# Sequence variants of a minibinder against Cmr5

The target was the archaeal CRISPR type III-B/RAMP module-associated protein Cmr5.

Target sequence: MDYIDYVIEYGKKLESKKLQCKNIDAFVRRAEDFPSLVAQEGLVPAMTFYYAKAEGKVNNLESAECDEVENEGKGYSVYLMFLTDVLNKFGNIKCNNSLECIKEVRKNELIITRKILPILIEMKKVAKMID

Starting binder sequence: SKEKLRELLAAVRAAARQIREDGLEAVSVTANIVGSDDDVDLDNPLGRILSPPVYLSVELIDGEIRVYAINIDTGETAEVSLEEFLDFVEEEIQ

The two are predicted to dock like this:
């Protein structure tokens, strides 16, 4: 699957979530912030920061409560689930949660970052377009 | 700014030295480049990609040192030779 097609498909899920909820401002904020944090601090530190903010939780977009995608102080757990999916599909690793993903990313952080960062930036652009 | 370009040039040269001298296969260059840079040549693809903010990875690929650049705002990417990268940045500094 081409990563542009992936981002478009995830965008459709975001549109559906926006129809269920008032907005998706929390996801948009997390998607805006993460690529810059990766560039400044590295992928592992960025993941660790988001994981700490999510209190160790990941959350599927479709089943998440609206507050999780609306409240700009939240959205970390939903973004981390999105990131997990990106890492498995495009990062050439297998992991099911943020701690497992951090462990796997550390093994090849530079290459994984190069592969996924354009995808994360494209998602940022799509999320802003939908919002 | 030309100061940020000089810092970038030094960082990439240091990364290339690490690859050559220390036997590394890759070194990331995390440049804290924030804001716009009006001196960037937008007709040159590398100039567009190197407009701050940018992420760089310097890698040894098939015996050659390559530079991967990713523009954080646009998502545009480039893969160029080390020589091509250095020539571009040095020209922009002048």
């Amino acid at each position: 699957m081409d990563y542009i097609d992936y981002v478009i498909e995830y965008g459709k899920k975001l549109e559906s979530k926006k129809l269920q909820c008032k907005n998706i401002d929390a996801f948009v904020r997390r998607a805006e912030d993460f690529p810059s944090l990766v560039a400044q601090e590295g992928l592992v530190p960025a993941m660790t920061f988001y994981y700490a903010k999510a209190e160790g939780k990941v959350n599927n977009l479709e089943s998440a409560e609206c507050d999780e995608v609306e409240n700009e102080g939240k959205g970390y757990s939903v973004y981390l689930m999105f990131l997990t999916d990106v890492l498995n599909k495009f990062g050439n690793i297998k992991c099911n949660n943020s701690l497992e993903c951090i462990k796997e990313v550390r093994k090849n952080e530079l290459i994984i970052t190069r592969k996924i960062l354009p995808i994360l930036i494209e998602m940022k652009k799509v999320a802003k377009m939908i919002d | 700014s030309k100061e940020k370009l000089r810092e970038l040039l030094a960082a990439v040269r240091a990364a290339a030295r690490q690859i050559r001298e220390d036997g590394l296969e890759a070194v990331s260059v995390t440049a804290n480049i924030v804001g716009s840079d009006d001196d960037v040549d937008l007709d040159n693809p590398l100039g567009r990609i190197l407009s701050p903010p940018v992420y760089l990875s310097v890698e040894l690929i098939d015996g050659e040192i390559r530079v991967y650049a990713i523009n954080i705002d646009t998502g545009e990417t480039a893969e160029v030779s080390l020589e091509e990268f250095l020539d571009f940045v040095e020209e922009e500094i002048q």

All structures and changes in binding described here were computed predictions, not laboratory measurements.

## 1. G75V

G75V was predicted to impair binding, so the starting binder remained the parent sequence. G75, on the binder's fourth strand, had only grazed target P118 and I121. With valine, the binder could not be placed reliably, perhaps because a branched side chain needed more room than this close approach allowed.

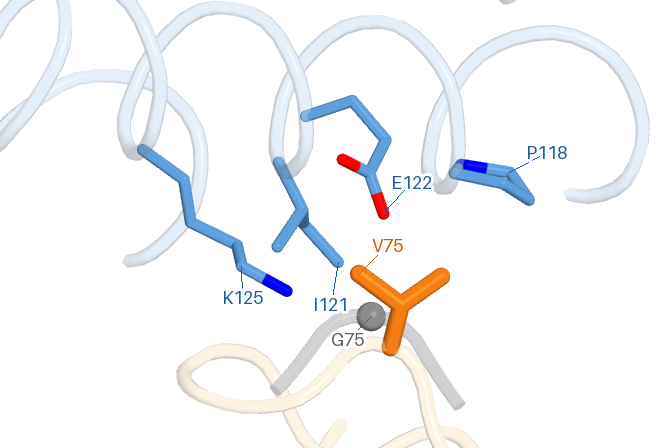
G75V near target P118, I121, E122 and K125, with the old residue in gray, the new one in orange and target residues in blue. These views use one predicted model apiece and draw its polar contacts as dashes; only those that persist from model to model count as bonds in the text.

## 2. Y68F

The Y68F design was predicted to bind more tightly and became the parent sequence. Either ring, projecting from the binder's third strand, lay against target R114. Binder S57 now also packed against that arginine, while binder E59 no longer did. The ring apparently sufficed here, and removing its hydroxyl may have let the surrounding side chains settle more favorably.

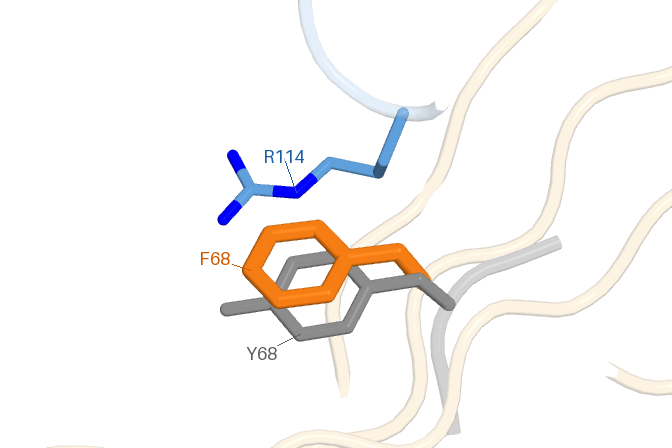
Y68F beside target R114.

## 3. Y55V

Y55V was predicted to be severely damaging and was not kept. From the binder's second strand, tyrosine had covered target A39, T113 and L117, whereas valine fell short of T113. Binder T30 also lost its hydrogen bond to the target A39 backbone, and binder S57 its packing on target R114. A small hydrophobic group seemed unable to replace the broad ring.

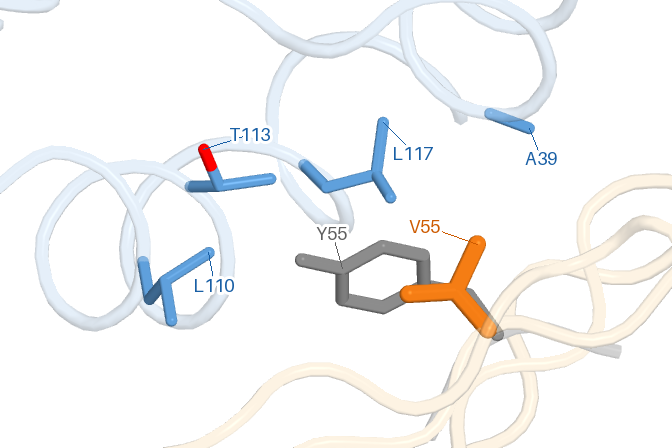
Y55V with target A39, L110, T113 and L117.

## 4. I72L + T74S

I72L + T74S gave a better predicted binder, and both loop mutations were carried forward. Like isoleucine, leucine packed against target A39 and L117 and made a backbone hydrogen bond to target K124. Serine preserved the backbone hydrogen bond to target K125. The unchanged contacts did not explain the gain, and this design alone could not assign it to either mutation.

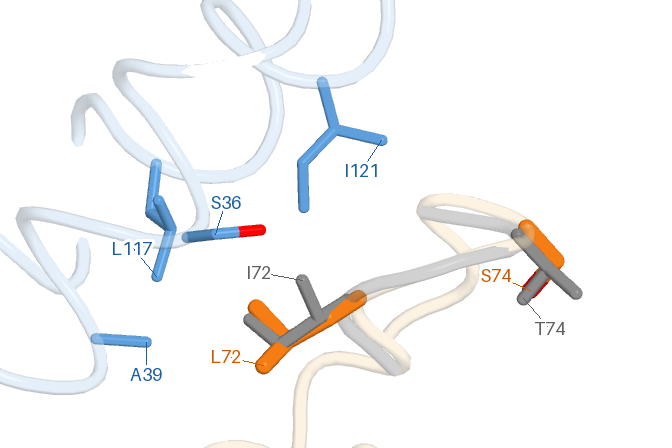
I72L + T74S with target S36, A39, L117 and I121.

## 5. F68E

F68E was predicted to impair binding greatly, and phenylalanine was retained. The ring had rested on target R114, but the glutamate variant yielded no dependable model of the complex. Although glutamate can pair with arginine, this position probably needed a flat surface for packing more than an opposite charge.

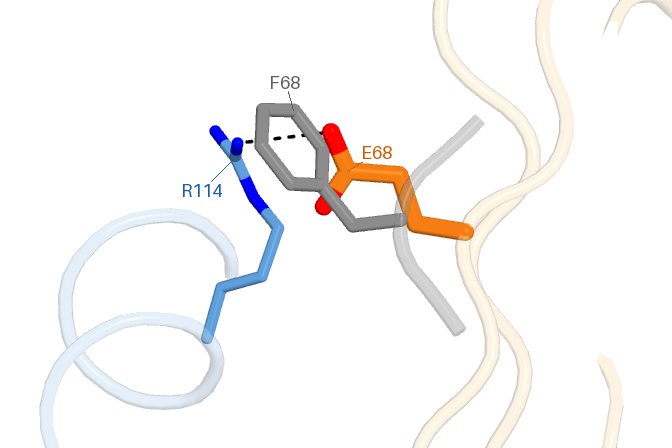
F68E next to target R114.

## 6. S28F

S28F produced a much poorer predicted binder and was discarded. Serine, on the binder's first strand, had scarcely reached target L110, while phenylalanine packed against target A39 and L110. Binder E59 also replaced S57 in packing on target R114. Despite its new contacts, the bulky ring may have disturbed how the sheet sat on the target helices.

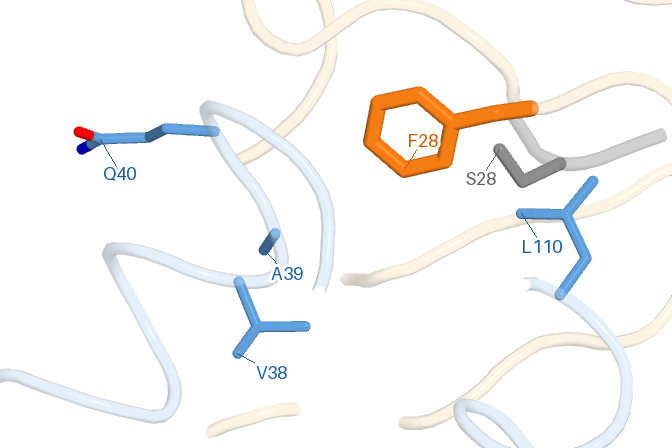
S28F among target V38, A39, Q40 and L110.

## 7. A31Q + Y55W

A31Q + Y55W was predicted to be tolerated, with little change in binding, and the parent sequence stood. Binder position 31 made no consistent target contact in either form. Tryptophan kept tyrosine's contacts with target A39, T113 and L117 and extended to L110 and R114, while packing on that arginine passed from binder S57 to E59. A larger aromatic group thus appeared to fit, although it was not tested alone.

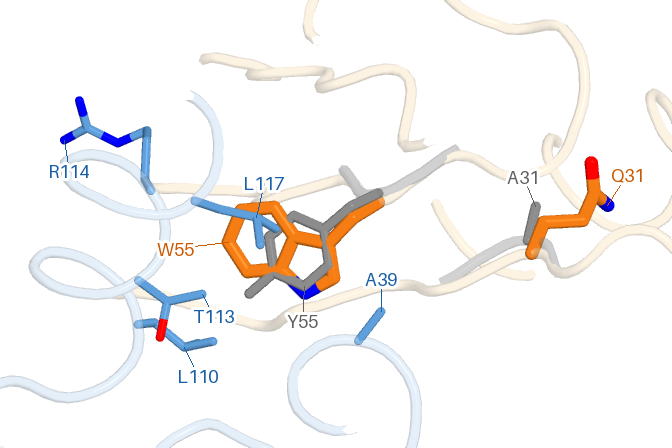
A31Q + Y55W with target A39, L110, T113, R114 and L117.

## 8. Y55N

With Y55N, the design was predicted to bind far more weakly and was dropped. Asparagine retained target L117 but gave up A39 and T113. Binder S57 and I70 stopped packing on target R114, with I70 now meeting target I121 and binder E59 lying against the arginine. A short polar amide was presumably poor cover for this largely nonpolar patch.

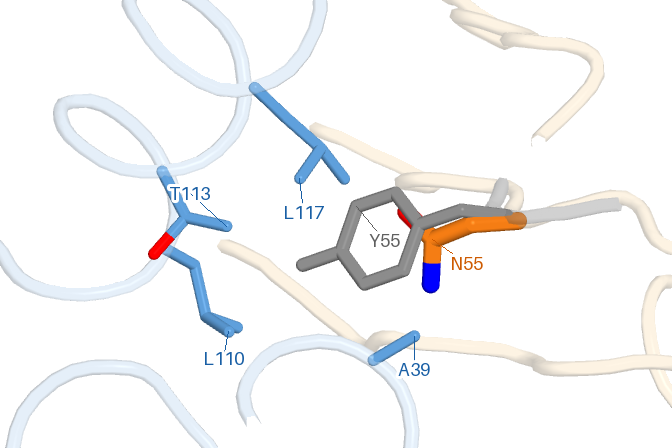
Y55N facing target A39, L110, T113 and L117.

## 9. S57T + A78I

S57T + A78I was predicted to be damaging, and neither mutation was kept. Serine on the binder's second strand had packed against target R114, whereas threonine only brushed target L110 and R114. Binder position 78, on the fourth strand, had no stable target contact before or after. Threonine's extra methyl group may have fitted poorly, but an indirect effect of A78I could not be excluded.

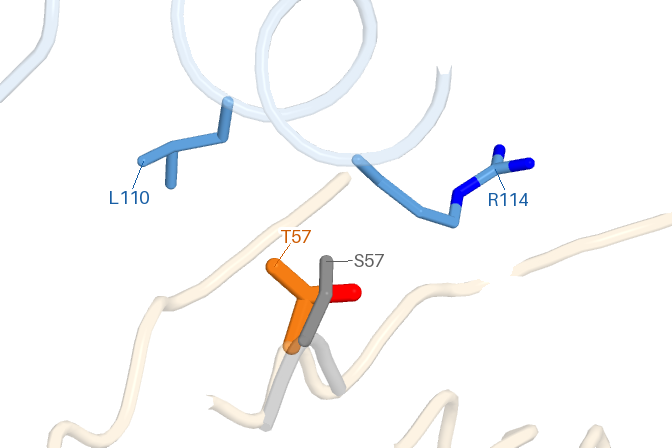
S57T near target L110 and R114.

## 10. I70K

I70K made a far poorer predicted binder, leaving the parent sequence unchanged. Isoleucine on the binder's third strand had nestled against target R114, L117 and P118. With lysine, no reliable binding arrangement emerged. Burying a positive charge among nonpolar groups, and beside an arginine, was probably costly.

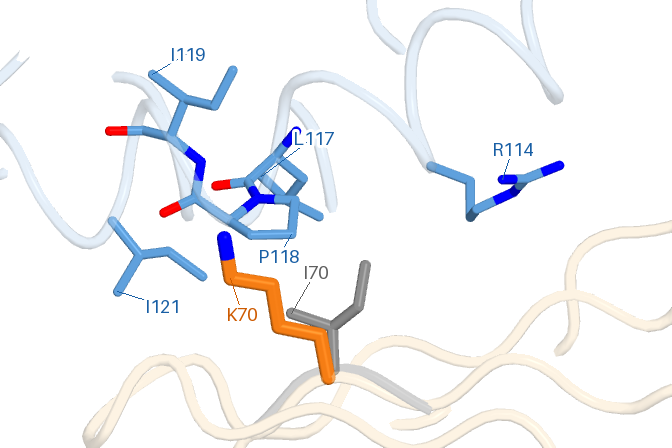
The I70K variant laid onto the parent's pose, with target R114, L117, P118, I119 and I121.

## 11. L72V

The L72V design was predicted to bind more weakly and was set aside. The binder loop kept its backbone hydrogen bond to target K124, but valine lost leucine's packing on target A39 and L117. Binder Y55 also lost its packing on A39. The shorter side chain apparently left this hydrophobic patch underfilled.

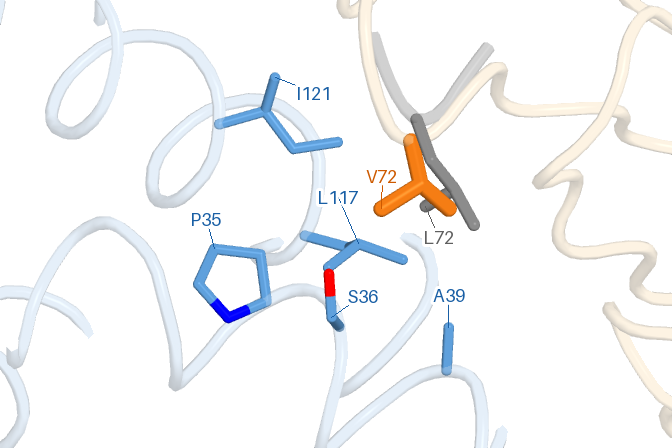
L72V with target P35, S36, A39, L117 and I121.

## 12. T30I

T30I was predicted to be roughly neutral and was not adopted. Threonine on the binder's first strand had packed against target A39 and hydrogen-bonded to its backbone. Isoleucine, lacking a hydroxyl, lost that bond but packed against target A39 and Q40. The added packing may have offset the lost polar interaction.

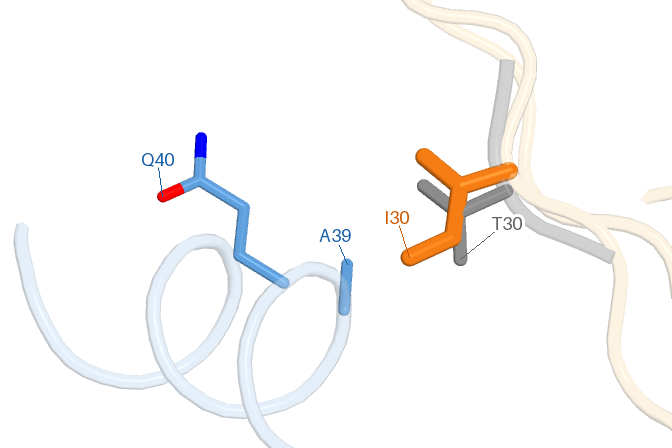
T30I beside target A39 and Q40.

## 13. P52S

P52S was predicted to be advantageous and joined the parent sequence. Neither residue at this binder loop position contacted the target consistently, and the backbone hydrogen bond between binder L72 and target K124 disappeared. The contacts therefore did not account for the improvement. One possibility was that replacing the rigid proline relaxed the loop leading toward binder Y55.

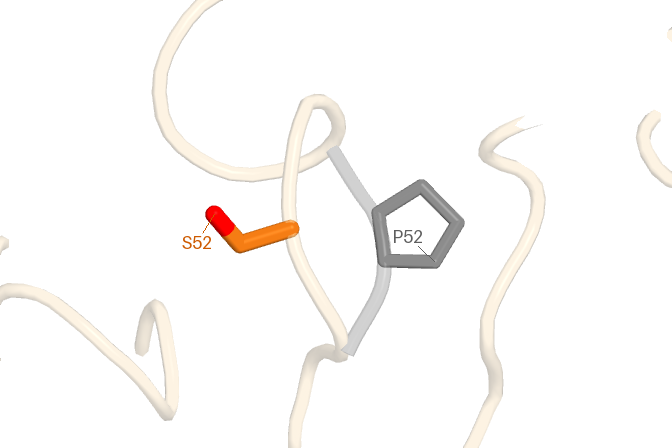
P52S, with no target residue close enough to be drawn.

## 14. I70V + D73A

I70V + D73A was predicted to impair binding and was not carried forward. Valine kept isoleucine's packing on target P118 but not on R114 or L117, while binder Y55 and E59 gained packing on the arginine. Binder loop position 73 only skimmed target I121 and K125 in either form. Reduced hydrophobic coverage at position 70 was a plausible cause, though the mutations were not tested separately.

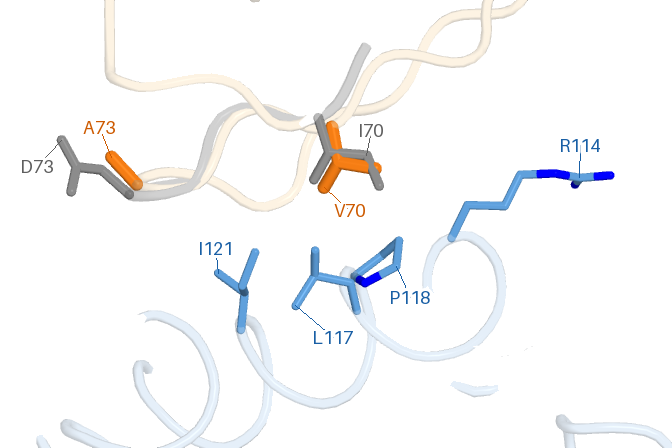
I70V + D73A with target R114, L117, P118 and I121.

## 15. E59Y

E59Y was predicted to be highly damaging, so glutamate stayed. On the binder's second strand, it had formed a salt bridge with target R114, which tyrosine replaced with packing alone. Binder S57 and I70 also lost their packing on that arginine. New packing of I70 on target I121 and a restored backbone hydrogen bond from binder L72 to target K124 apparently could not offset these losses.

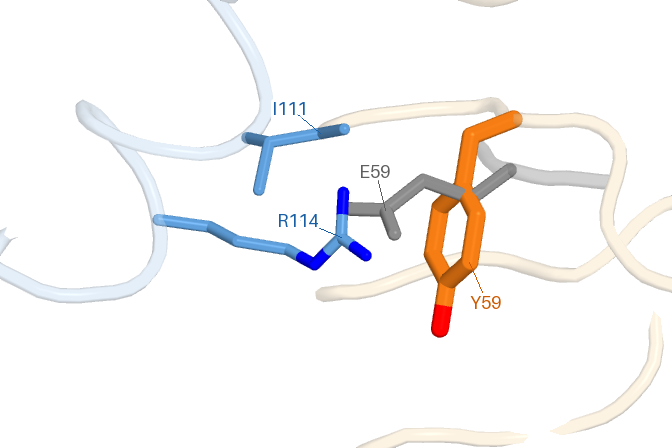
E59Y near target I111 and R114.

## 16. Y55T

Y55T yielded a poorer predicted binder and was rejected. Where tyrosine had covered target A39, T113 and L117, threonine made only glancing contact with A39 and L117. Binder S28 gained packing on target L110, but binder T30 lost its hydrogen bond to the A39 backbone. As with valine and asparagine, the result suggested a need for a large ring.

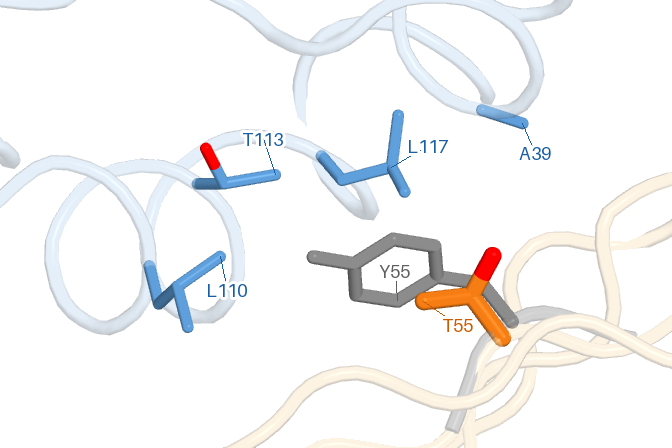
Y55T with target A39, L110, T113 and L117.

## 17. L72I

L72I was predicted to impair binding, and leucine was retained. Isoleucine kept the packing on target A39 and regained the backbone hydrogen bond to target K124, but lost target L117. Binder T30 also gained packing on A39. Because binder S74 stayed in place, this reversal isolated a preference for leucine, whose branch lies farther from the backbone and may have reached L117 more easily.

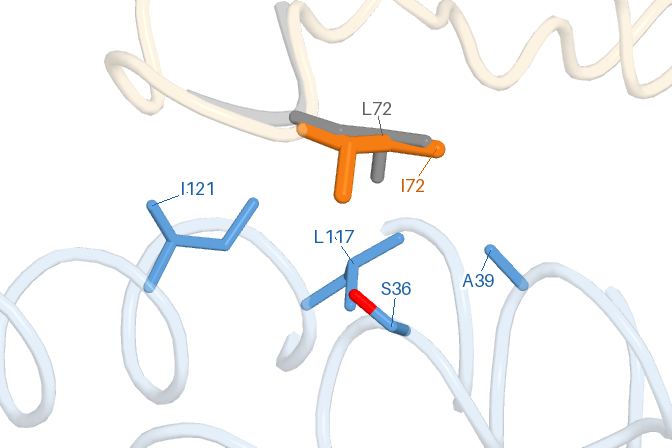
L72I with target S36, A39, L117 and I121.

## 18. S28I

The S28I design was predicted to bind more weakly and was not kept. Isoleucine packed against target L110, which serine had only grazed, and binder E59 gained packing on target R114. However, binder T30 lost its hydrogen bond to the target A39 backbone. As with phenylalanine, added bulk here seemed to unsettle other parts of the interface.

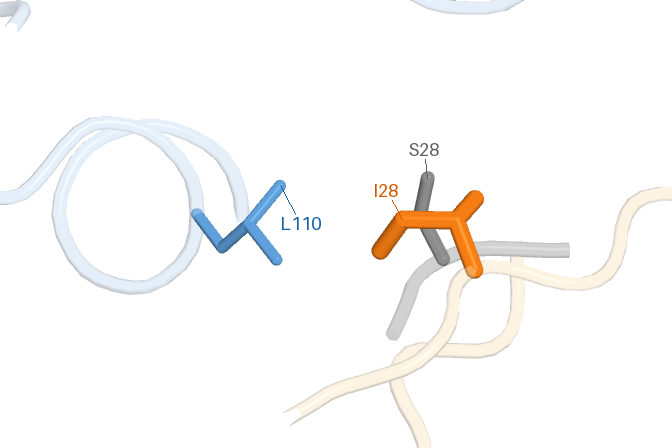
S28I beside target L110.

## The best design and what the predictions favored

The best sequence was design 13, which carried P52S + Y68F + I72L + T74S. It was predicted to bind far more tightly than the starting binder, through a confidently modelled interface.

Final binder sequence: SKEKLRELLAAVRAAARQIREDGLEAVSVTANIVGSDDDVDLDNPLGRILSSPVYLSVELIDGEIRVFAINLDSGETAEVSLEEFLDFVEEEIQ

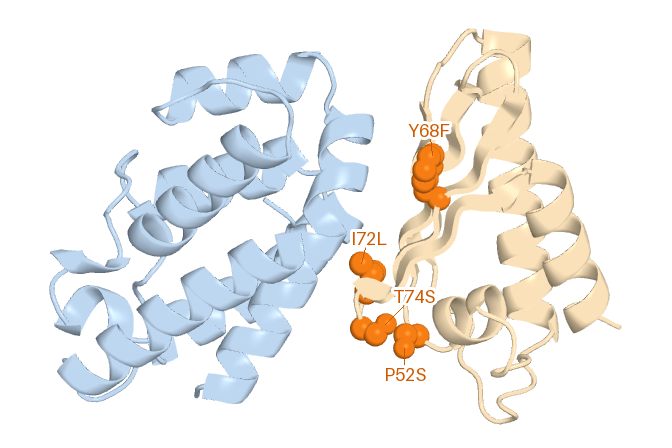
The final complex, with the target in pale blue, the binder in pale orange and side chains that differ from the start as orange spheres.

The predictions favored a binder that covered the helical surface around target A39, T113, L117 and P118 with well-fitted hydrophobic groups: a large aromatic residue at binder position 55, isoleucine at 70 and leucine at 72. Target R114 was best accommodated by a salt bridge from binder E59, together with packing from S57, F68 and I70.

Around this center, binder A26 and T77 rested on target L110 and P118, respectively, and binder S74 made a backbone hydrogen bond to target K125. Binder position 30 accepted threonine or isoleucine, and serine was preferred to proline at 52 despite making no steady contact.

The predictions disfavored added bulk at binder positions 28 and 75, smaller side chains at 55, β-branched residues at 72, glutamate at 68, lysine at 70 and the exchange of the charge at 59 for a ring.